The target is a phospholipase A2 from Archelosauria, a member of an enzyme family that hydrolyses phospholipids, and the binder is a 112-residue nanobody.

Target sequence, possibly one domain of the protein: MKQLPGISLLFLCWLPSTCSNLIQFADMLKHMTGKLALLNYNDYGCYCGLGGSKQPLDETDWCCHTHDCCYGKMSALGCHPKLGSYRYSIQSGSIACSSTTTCEKLTCECDKAAAMCFQRAARTYHKKYLYYPNFLCKGSSPPC

Starting nanobody sequence: EVQLVESGGGLVQAGGSLRLSCVASGIDISDDALAWYRQPPGNERDWVATIVGDSTYYADSVKGRFTVSRDNAKNTLYLQMNSLEPEDTATYYCWDHDSDIWGQGTLVTVSS

Backbone model:
């Protein structure tokens, strides 16, 4: 579910009606962690990026598992968490979600929770898990 | 030789408490992702709890009743089990995710 192709993402944001929340989420991540999402979180561990299975490797990977679950809940409600945009602001390390539609607000809350989770997990983030081969993932998948 | 050895299982009445221990030898588990699993009679092994870094994670069925922790000085993982129910009856295993090593298991039986 977490595909961040840089060229495609920039192209989508050029269209007013299709600006993806992936750019908004990336903005939250940069503000909260100081790291660019495409370089540091796009393909990390067992859950950060496309797909996900088995036990998450570390605290950062658990953030991604939780975020995947959050987006799954949004999809089950009939929302499209990867499409559209929501309203938010960032002040003094705090993120405020201000959208009025239910789907936009709930999607923003998923992204806010993940950005804060990555910030808390930054101390244990390790580059050795960047581009981790999925066949090395072990254990059983935690349920949502 | 690397080993994980569970202890602390036994028979307990519903509503009671037990503390399981998992002692590691031959490896230092201080920085490892560690987990407890359980295998109820006649069923597959189910994930119970994980500790990694300063964070803990729990299956919904045990959240609020079980607490995972570790003591790095003793190279030991713990599971404090409170408010035990007959459905908690299982063999409990510890798992070191980083080394992919399992303990032998310790049986917990909760009587009604």
């Amino acid at each position: 579910m977490k595909q961040l192709p840089g060229i495609s993402l920039l192209f989508l944001c050029w269209l007013p009606s299709t600006c993806s929340n992936l750019i908004q989420f990336a903005d939250m991540l940069k503000h909260m962690t100081g790291k660019l999402a495409l370089l540091n979180y796009n393909d990390y561990g067992c859950y950060c990026g496309l797909g996900g299975s088995k036990q998450p490797l570390d605290e950062t990977d658990w953030c991604c598992h939780t975020h995947d679950c959050c987006y799954g809940k949004m999809s089950a409600l009939g929302c499209h968490p990867k499409l559209g945009s929501y309203r938010y602001s960032i002040q003094s390390g705090s993120i405020a979600c201000s959208s009025t539609t239910t789907c936009e607000k709930l999607t923003c809350e998923c992204d806010k929770a993940a950005a804060m989770c990555f910030q808390r997990a930054a101390r244990t983030y390790h580059k050795k898990y960047l581009y981790y081969p999925n066949f090395l993932c072990k254990g059983s998948s935690p349920p949502c | 030789e690397v080993q994980l050895v569970e202890s602390g299982g036994g028979l307990v009445q519903a509503g009671g408490s037990l503390r399981l221990s998992c002692v590691a030898s031959g490896i230092d588990i201080s920085d490892d992702a560690l987990a407890w699993y359980r295998q109820p009679p006649g069923n597959e092994r189910d994930w119970v709890a994980t500790i990694v870094g300063d964070s803990t994670y729990y299956a919904d069925s045990v959240k609020g009743r079980f607490t995972v922790s570790r003591d790095n000085a003793k190279n030991t993982l713990y599971l404090q089990m409170n408010s035990l129910e007959p459905e908690d009856t299982a063999t409990y295993y510890c798992w070191d995710h980083d080394s992919d090593i399992w303990g032998q298991g310790t049986l917990v039986t909760v009587s009604s």

The site spans helical target residues, including E59, W62 and T124, and loop regions, notably Q55 to D58 and the C-terminal stretch from C137 to P143. Residues are numbered sequentially along each chain, not by an antibody scheme. All structures are models, and the effect of each mutation on binding is computed rather than measured. Each trial mutates the best design so far, called the reference, and is compared with it. The starting nanobody is the first reference.

Trial 1 combines G53D in CDR2 with D100E in CDR3 and is predicted to diminish binding. In the reference, binder G53 grazes target E59, and binder D100 rests against target K138. The variant has no reliable pose, so its contacts are unknown. An aspartate at 53 may be repelled by E59, and the longer glutamate may fit K138 less well, but the two effects cannot be separated.

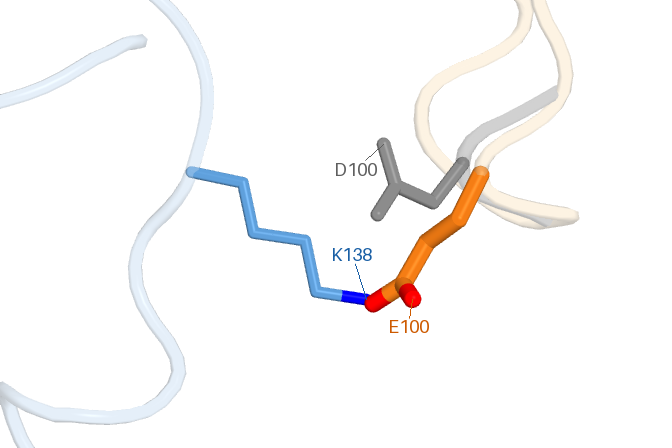
D100E near target K138, with the variant laid onto the reference pose; in the close-ups, old side chains are gray, new ones orange and target residues blue. These views use one predicted model apiece and draw its polar contacts as dashes; a bond that most other predictions lack is treated as absent in the text.

Trial 2, S55P with Y57V in CDR2, comes out far behind in the prediction. Binder S55 hydrogen-bonds to target E59, and binder Y57 lies against target W62. Proline can donate no hydrogen bond and restricts the backbone, while valine lacks tyrosine's reach and flat ring. Either could explain why the variant cannot be placed with confidence.

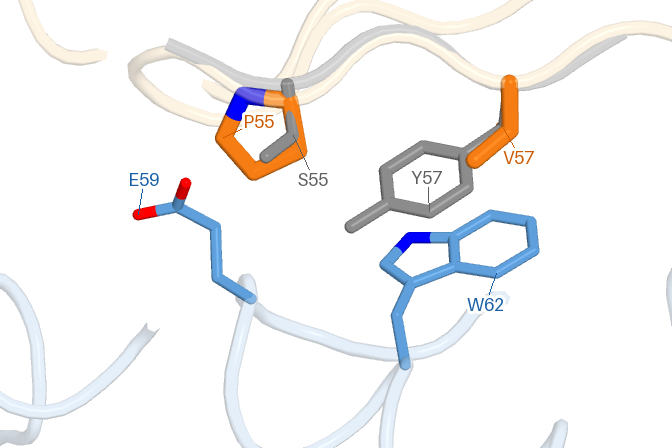
S55P and Y57V superposed on the reference pose, with target E59 and W62.

Trial 3 makes the single CDR3 mutation H97M, a large predicted loss. The histidine sits against target Q55 and L57, and methionine yields no dependable pose. A compact, polar ring probably suits this partly polar surface better than a flexible, nonpolar chain.

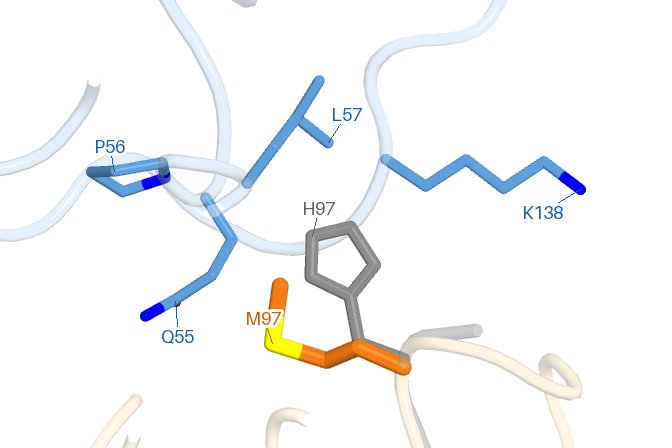
H97M with target Q55, P56, L57 and K138.

Trial 4 pairs T50I with S55Q in CDR2 and is predicted to diminish binding sharply, leaving the pose uncertain. Binder T50 both hydrogen-bonds to target Q55 and touches target W62. Isoleucine keeps the branched shape but lacks the hydroxyl, and glutamine may be too long to reproduce serine's bond to target E59.

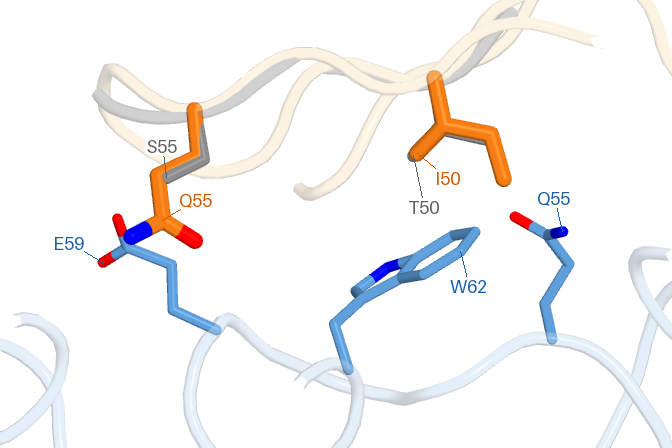
T50I and S55Q overlaid on the reference pose, with target Q55, E59 and W62.

In trial 5, V52R in CDR2 falls far behind in the prediction. The valine packs against target D58, so a positive charge might seem a good match, yet no credible pose emerges. The likely inference is that the space suits a short side chain and cannot hold arginine.

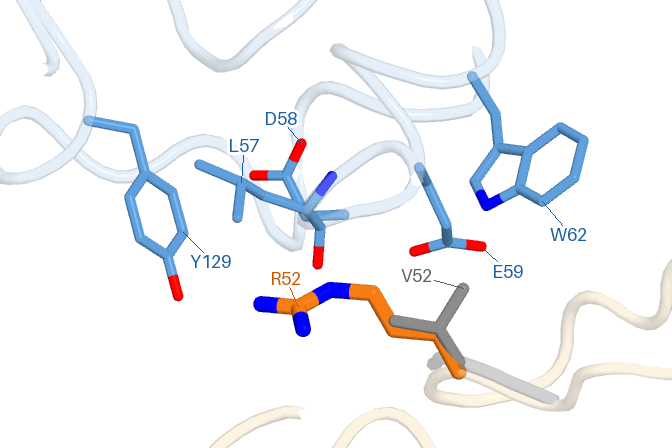
V52R placed on the reference pose, with target L57, D58, E59, W62 and Y129.

Trial 6, S55R with D100Q, gives a large predicted loss and no trustworthy model of the complex. Arginine could in principle pair with target E59, but it is much bulkier than the serine bonded there. Glutamine meanwhile removes the negative charge beside target K138. Either mutation may be responsible.

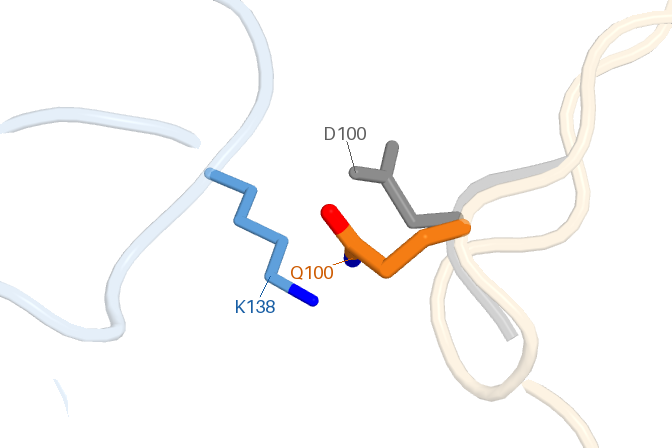
D100Q modelled on the reference pose beside target K138.

Trial 7 introduces A33P in CDR1 and S55G in CDR2 and is predicted to boost binding. Binder P33, like the alanine before it, only brushes target L57. Binder G55 uses its backbone to hydrogen-bond to target E59, replacing the bond made by serine. Elsewhere, binder Y37 gains packing against target S140, binder H97 trades target Q55 for K138, and binder D54 comes close to the like-charged target E59. Proline may stiffen CDR1 and glycine may ease the CDR2 turn, though neither is tested alone. The variant becomes the reference.

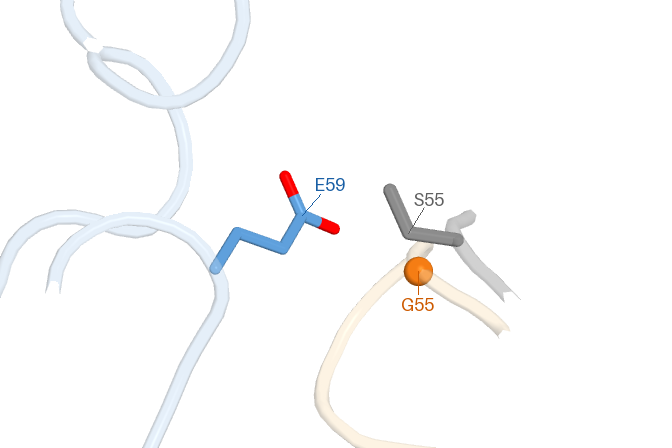
S55G next to target E59.

With D98L in CDR3, trial 8 comes out ahead in the prediction. The aspartate makes only marginal contact with target K138, whereas the leucine lightly touches target L57, Y129 and Y132. Binder W47 and H97 gain packing against target Q55, and binder Y37 loses its packing against S140. A nonpolar residue plausibly suits these leucine and tyrosine neighbours, although such faint contacts explain the gain only in part. L98 is carried forward.

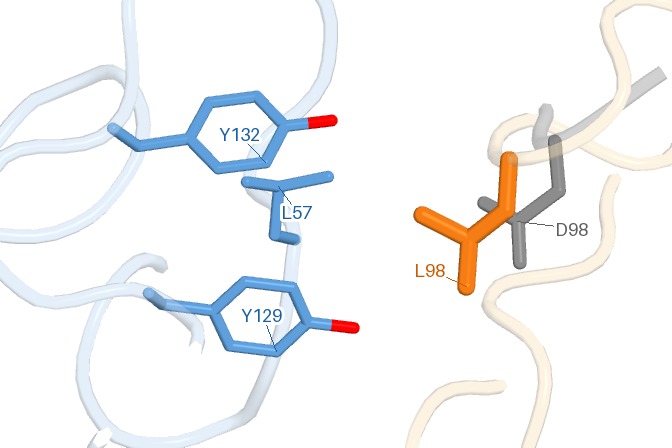
D98L with target L57, Y129 and Y132.

Trial 9 tests G53F alone and is predicted to diminish binding greatly. Binder G53 lies just within reach of target E59 and T124, and the phenylalanine variant has no convincing pose. With its present neighbours, including binder D54, the loop may be unable to accommodate the ring.

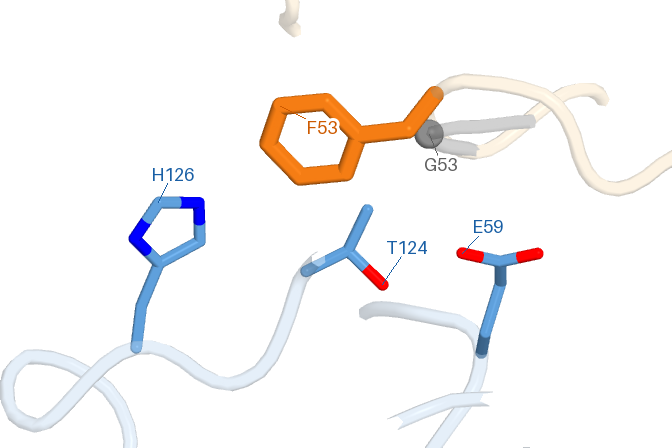
G53F laid onto the reference pose, with target E59, T124 and H126.

Trial 10, D100V, is a large predicted loss, again without a settled pose. Valine puts a nonpolar group where aspartate offers a negative charge to target K138. This isolated mutation, consistent with the glutamate and glutamine variants, suggests that a short acidic side chain matters here.

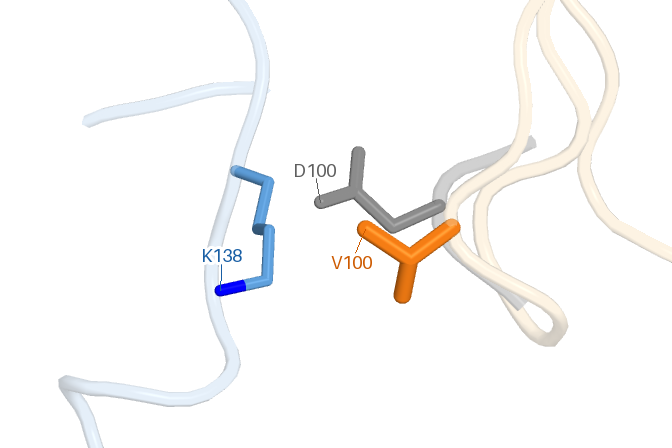
D100V superposed on the reference pose near target K138.

Trial 11 joins V52I in CDR2 to W95N in CDR3 and lands far behind in the prediction. Binder V52 now fits against target L57, D58 and E59, while binder W95 spans target Q55, K138 and G139. Isoleucine may crowd the first spot, and asparagine cannot supply tryptophan's broad surface at the second. No reliable pose is available to tell these explanations apart.

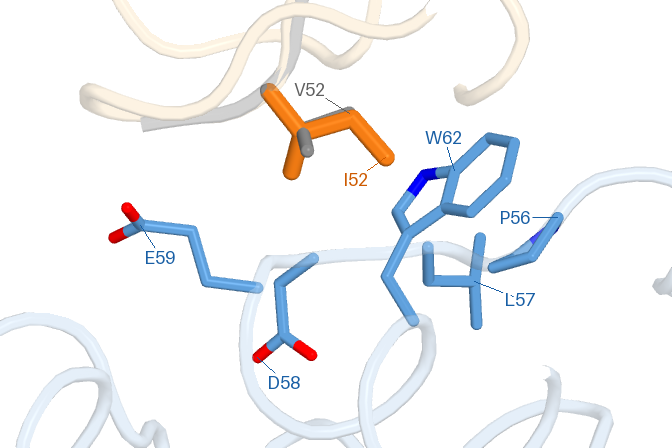
V52I overlaid on the reference pose, with target P56, L57, D58, E59 and W62.

In trial 12, G53V with G55R is predicted to diminish binding markedly. Binder V53 packs against target T124, and binder R55 forms a salt bridge with target E59 in place of glycine's backbone bond. However, the arginine also approaches the positively charged target R120, and binder V52 shifts from target L57 to W62. Repulsion or strain from replacing both glycines may outweigh the new contacts, so a modelled salt bridge is no guarantee of a gain.

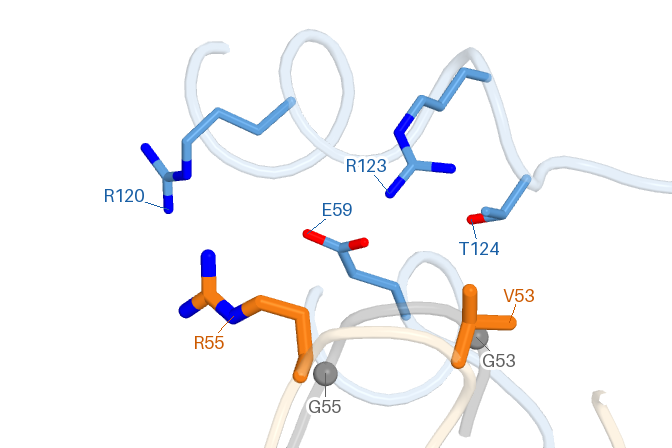
G53V and G55R with target E59, R120, R123 and T124.

Trial 13, V52L with G55N, brings a large predicted loss and an unresolved pose. Leucine changes the size and branching of the side chain against target L57, D58 and E59. Asparagine adds bulk where binder G55 meets E59 through its backbone. Both mutations could crowd this part of CDR2.

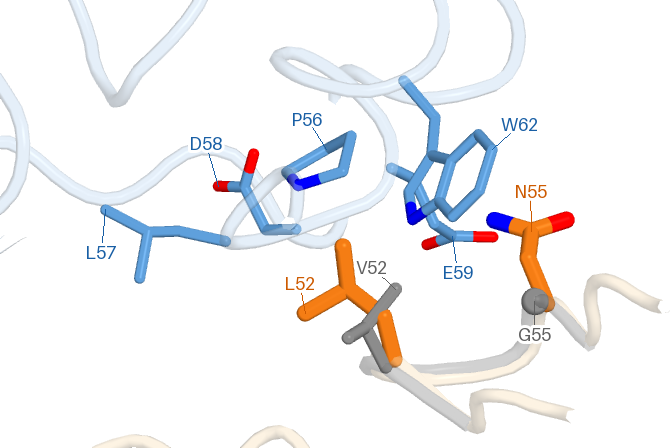
V52L and G55N placed on the reference pose, with target P56, L57, D58, E59 and W62.

Trial 14 combines G53F with D54G and is a predicted gain. Binder F53 packs against target T124, which glycine only grazed. Replacing binder D54 gives up a salt bridge to target R123 but also removes a negative charge near target E59; the new G54 just skims E59 and T124. The backbone bond from binder G55 to E59 is lost as well. Since G53F alone falls far behind on the same reference, D54G makes the difference in this setting, perhaps by freeing the loop to seat the ring or by relieving repulsion. Its value without F53 is untested. Both mutations enter the reference.

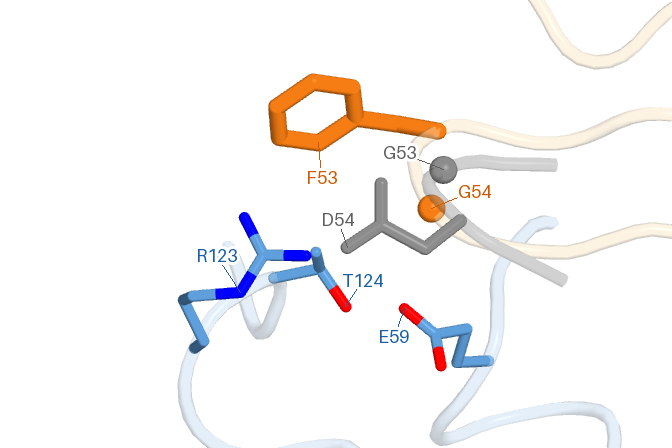
G53F and D54G with target E59, R123 and T124.

Trial 15 makes Y57D, which is predicted to diminish binding severely. The binder loses the aromatic ring lying against target W62 and gains a negative charge near an acidic stretch of the target. No confident placement results. Together with the earlier valine variant, this suggests that W62 favors a large aromatic partner.

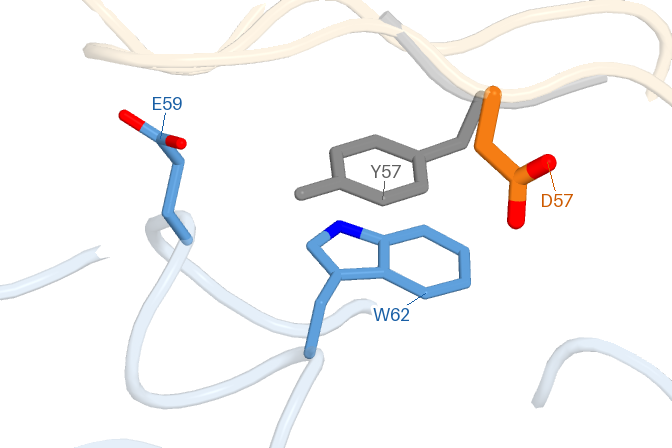
Y57D modelled on the reference pose, with target E59 and W62.

Trial 16, V52L with F53L, comes out far behind in the prediction. Binder L52 touches target D58 and E59 but loses valine's contact with L57, while binder L53 still meets target T124. Binder G54 and G55 gain backbone hydrogen bonds to E59, yet binder T50 no longer packs against target W62. The loop appears to shift, exchanging nonpolar packing for polar bonds that may be worth less here.

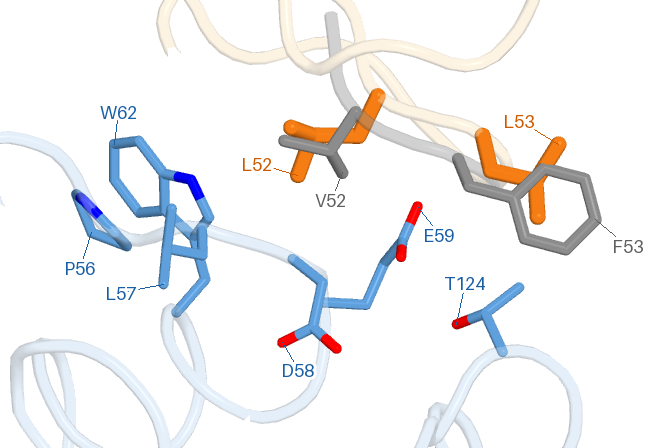
V52L and F53L with target P56, L57, D58, E59, W62 and T124.

In trial 17, F53G with H97F produces a large predicted loss and no dependable pose. Glycine withdraws the ring from target T124. Binder H97 in the reference lies against target Q55, L57 and K138 and hydrogen-bonds to the K138 backbone, a bond that a phenylalanine side chain cannot make. This fits the methionine result, though the two mutations here share the outcome.

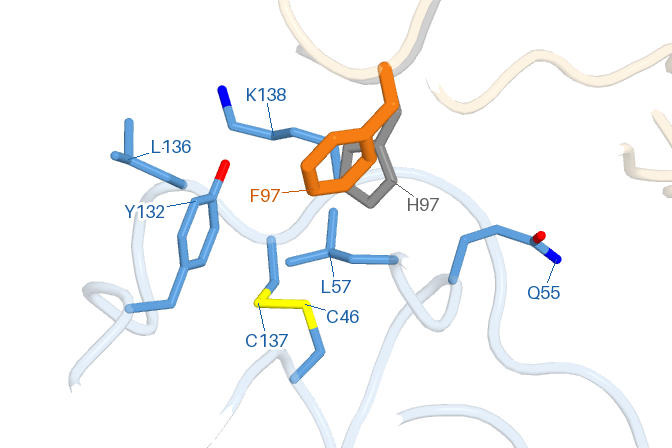
H97F laid onto the reference pose, with target C46, Q55, L57, Y132, L136, C137 and K138.

Trial 18 pairs G54F with Y57D and is predicted to diminish binding strongly, with no secure pose. Phenylalanine replaces a glycine at the edge of target E59 and T124, and aspartate again removes the ring from target W62. Because Y57D alone causes a large predicted loss, little can be concluded about G54F.

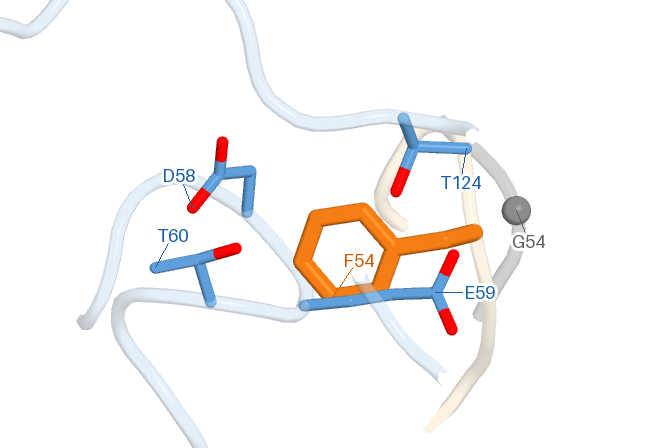
G54F superposed on the reference pose, with target D58, E59, T60 and T124.

The best design overall is that of trial 14, carrying A33P, G53F, D54G, S55G and D98L. It comes out far ahead of the starting nanobody in the prediction, and its interface is modelled with confidence.

Final nanobody sequence: EVQLVESGGGLVQAGGSLRLSCVASGIDISDDPLAWYRQPPGNERDWVATIVFGGTYYADSVKGRFTVSRDNAKNTLYLQMNSLEPEDTATYYCWDHLSDIWGQGTLVTVSS

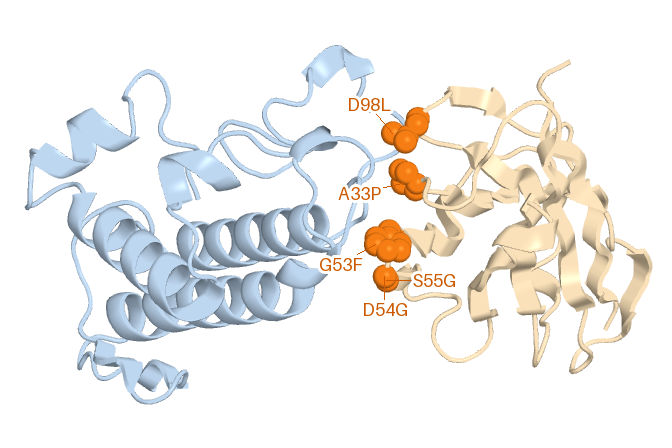
The final complex, with the target in pale blue, the binder in pale orange and side chains that differ from the start as orange spheres.

The predictions favor a binder that covers the target's Q55 to W62 segment and C-terminal loop together. In the framework, binder Y37 hydrogen-bonds to target S140, and binder W47 covers target Q55, W62, P142 and P143, although neither position was varied. In CDR2, the preferred residues are a small hydroxyl-bearing T50 for target Q55 and W62, a compact V52 against target L57 and D58, and an aromatic Y57 on W62. Binder F53 is favored against target T124 when followed by glycines at 54 and 55. In CDR1, P33 packs against target L57.

In CDR3, the models favor the broad ring of W95 across target Q55, K138 and G139, a polar H97 that bonds to the K138 backbone, and a short acidic D100 that forms a salt bridge with K138. Leucine is preferred to aspartate at binder position 98, despite making no substantial contact. The predictions argue against enlarging binder residue 52 or 55, removing the ring at 57, making 97 or 100 nonpolar, and introducing F53 while D54 remains. Several of these preferences rest on paired mutations, and all describe computed binding only.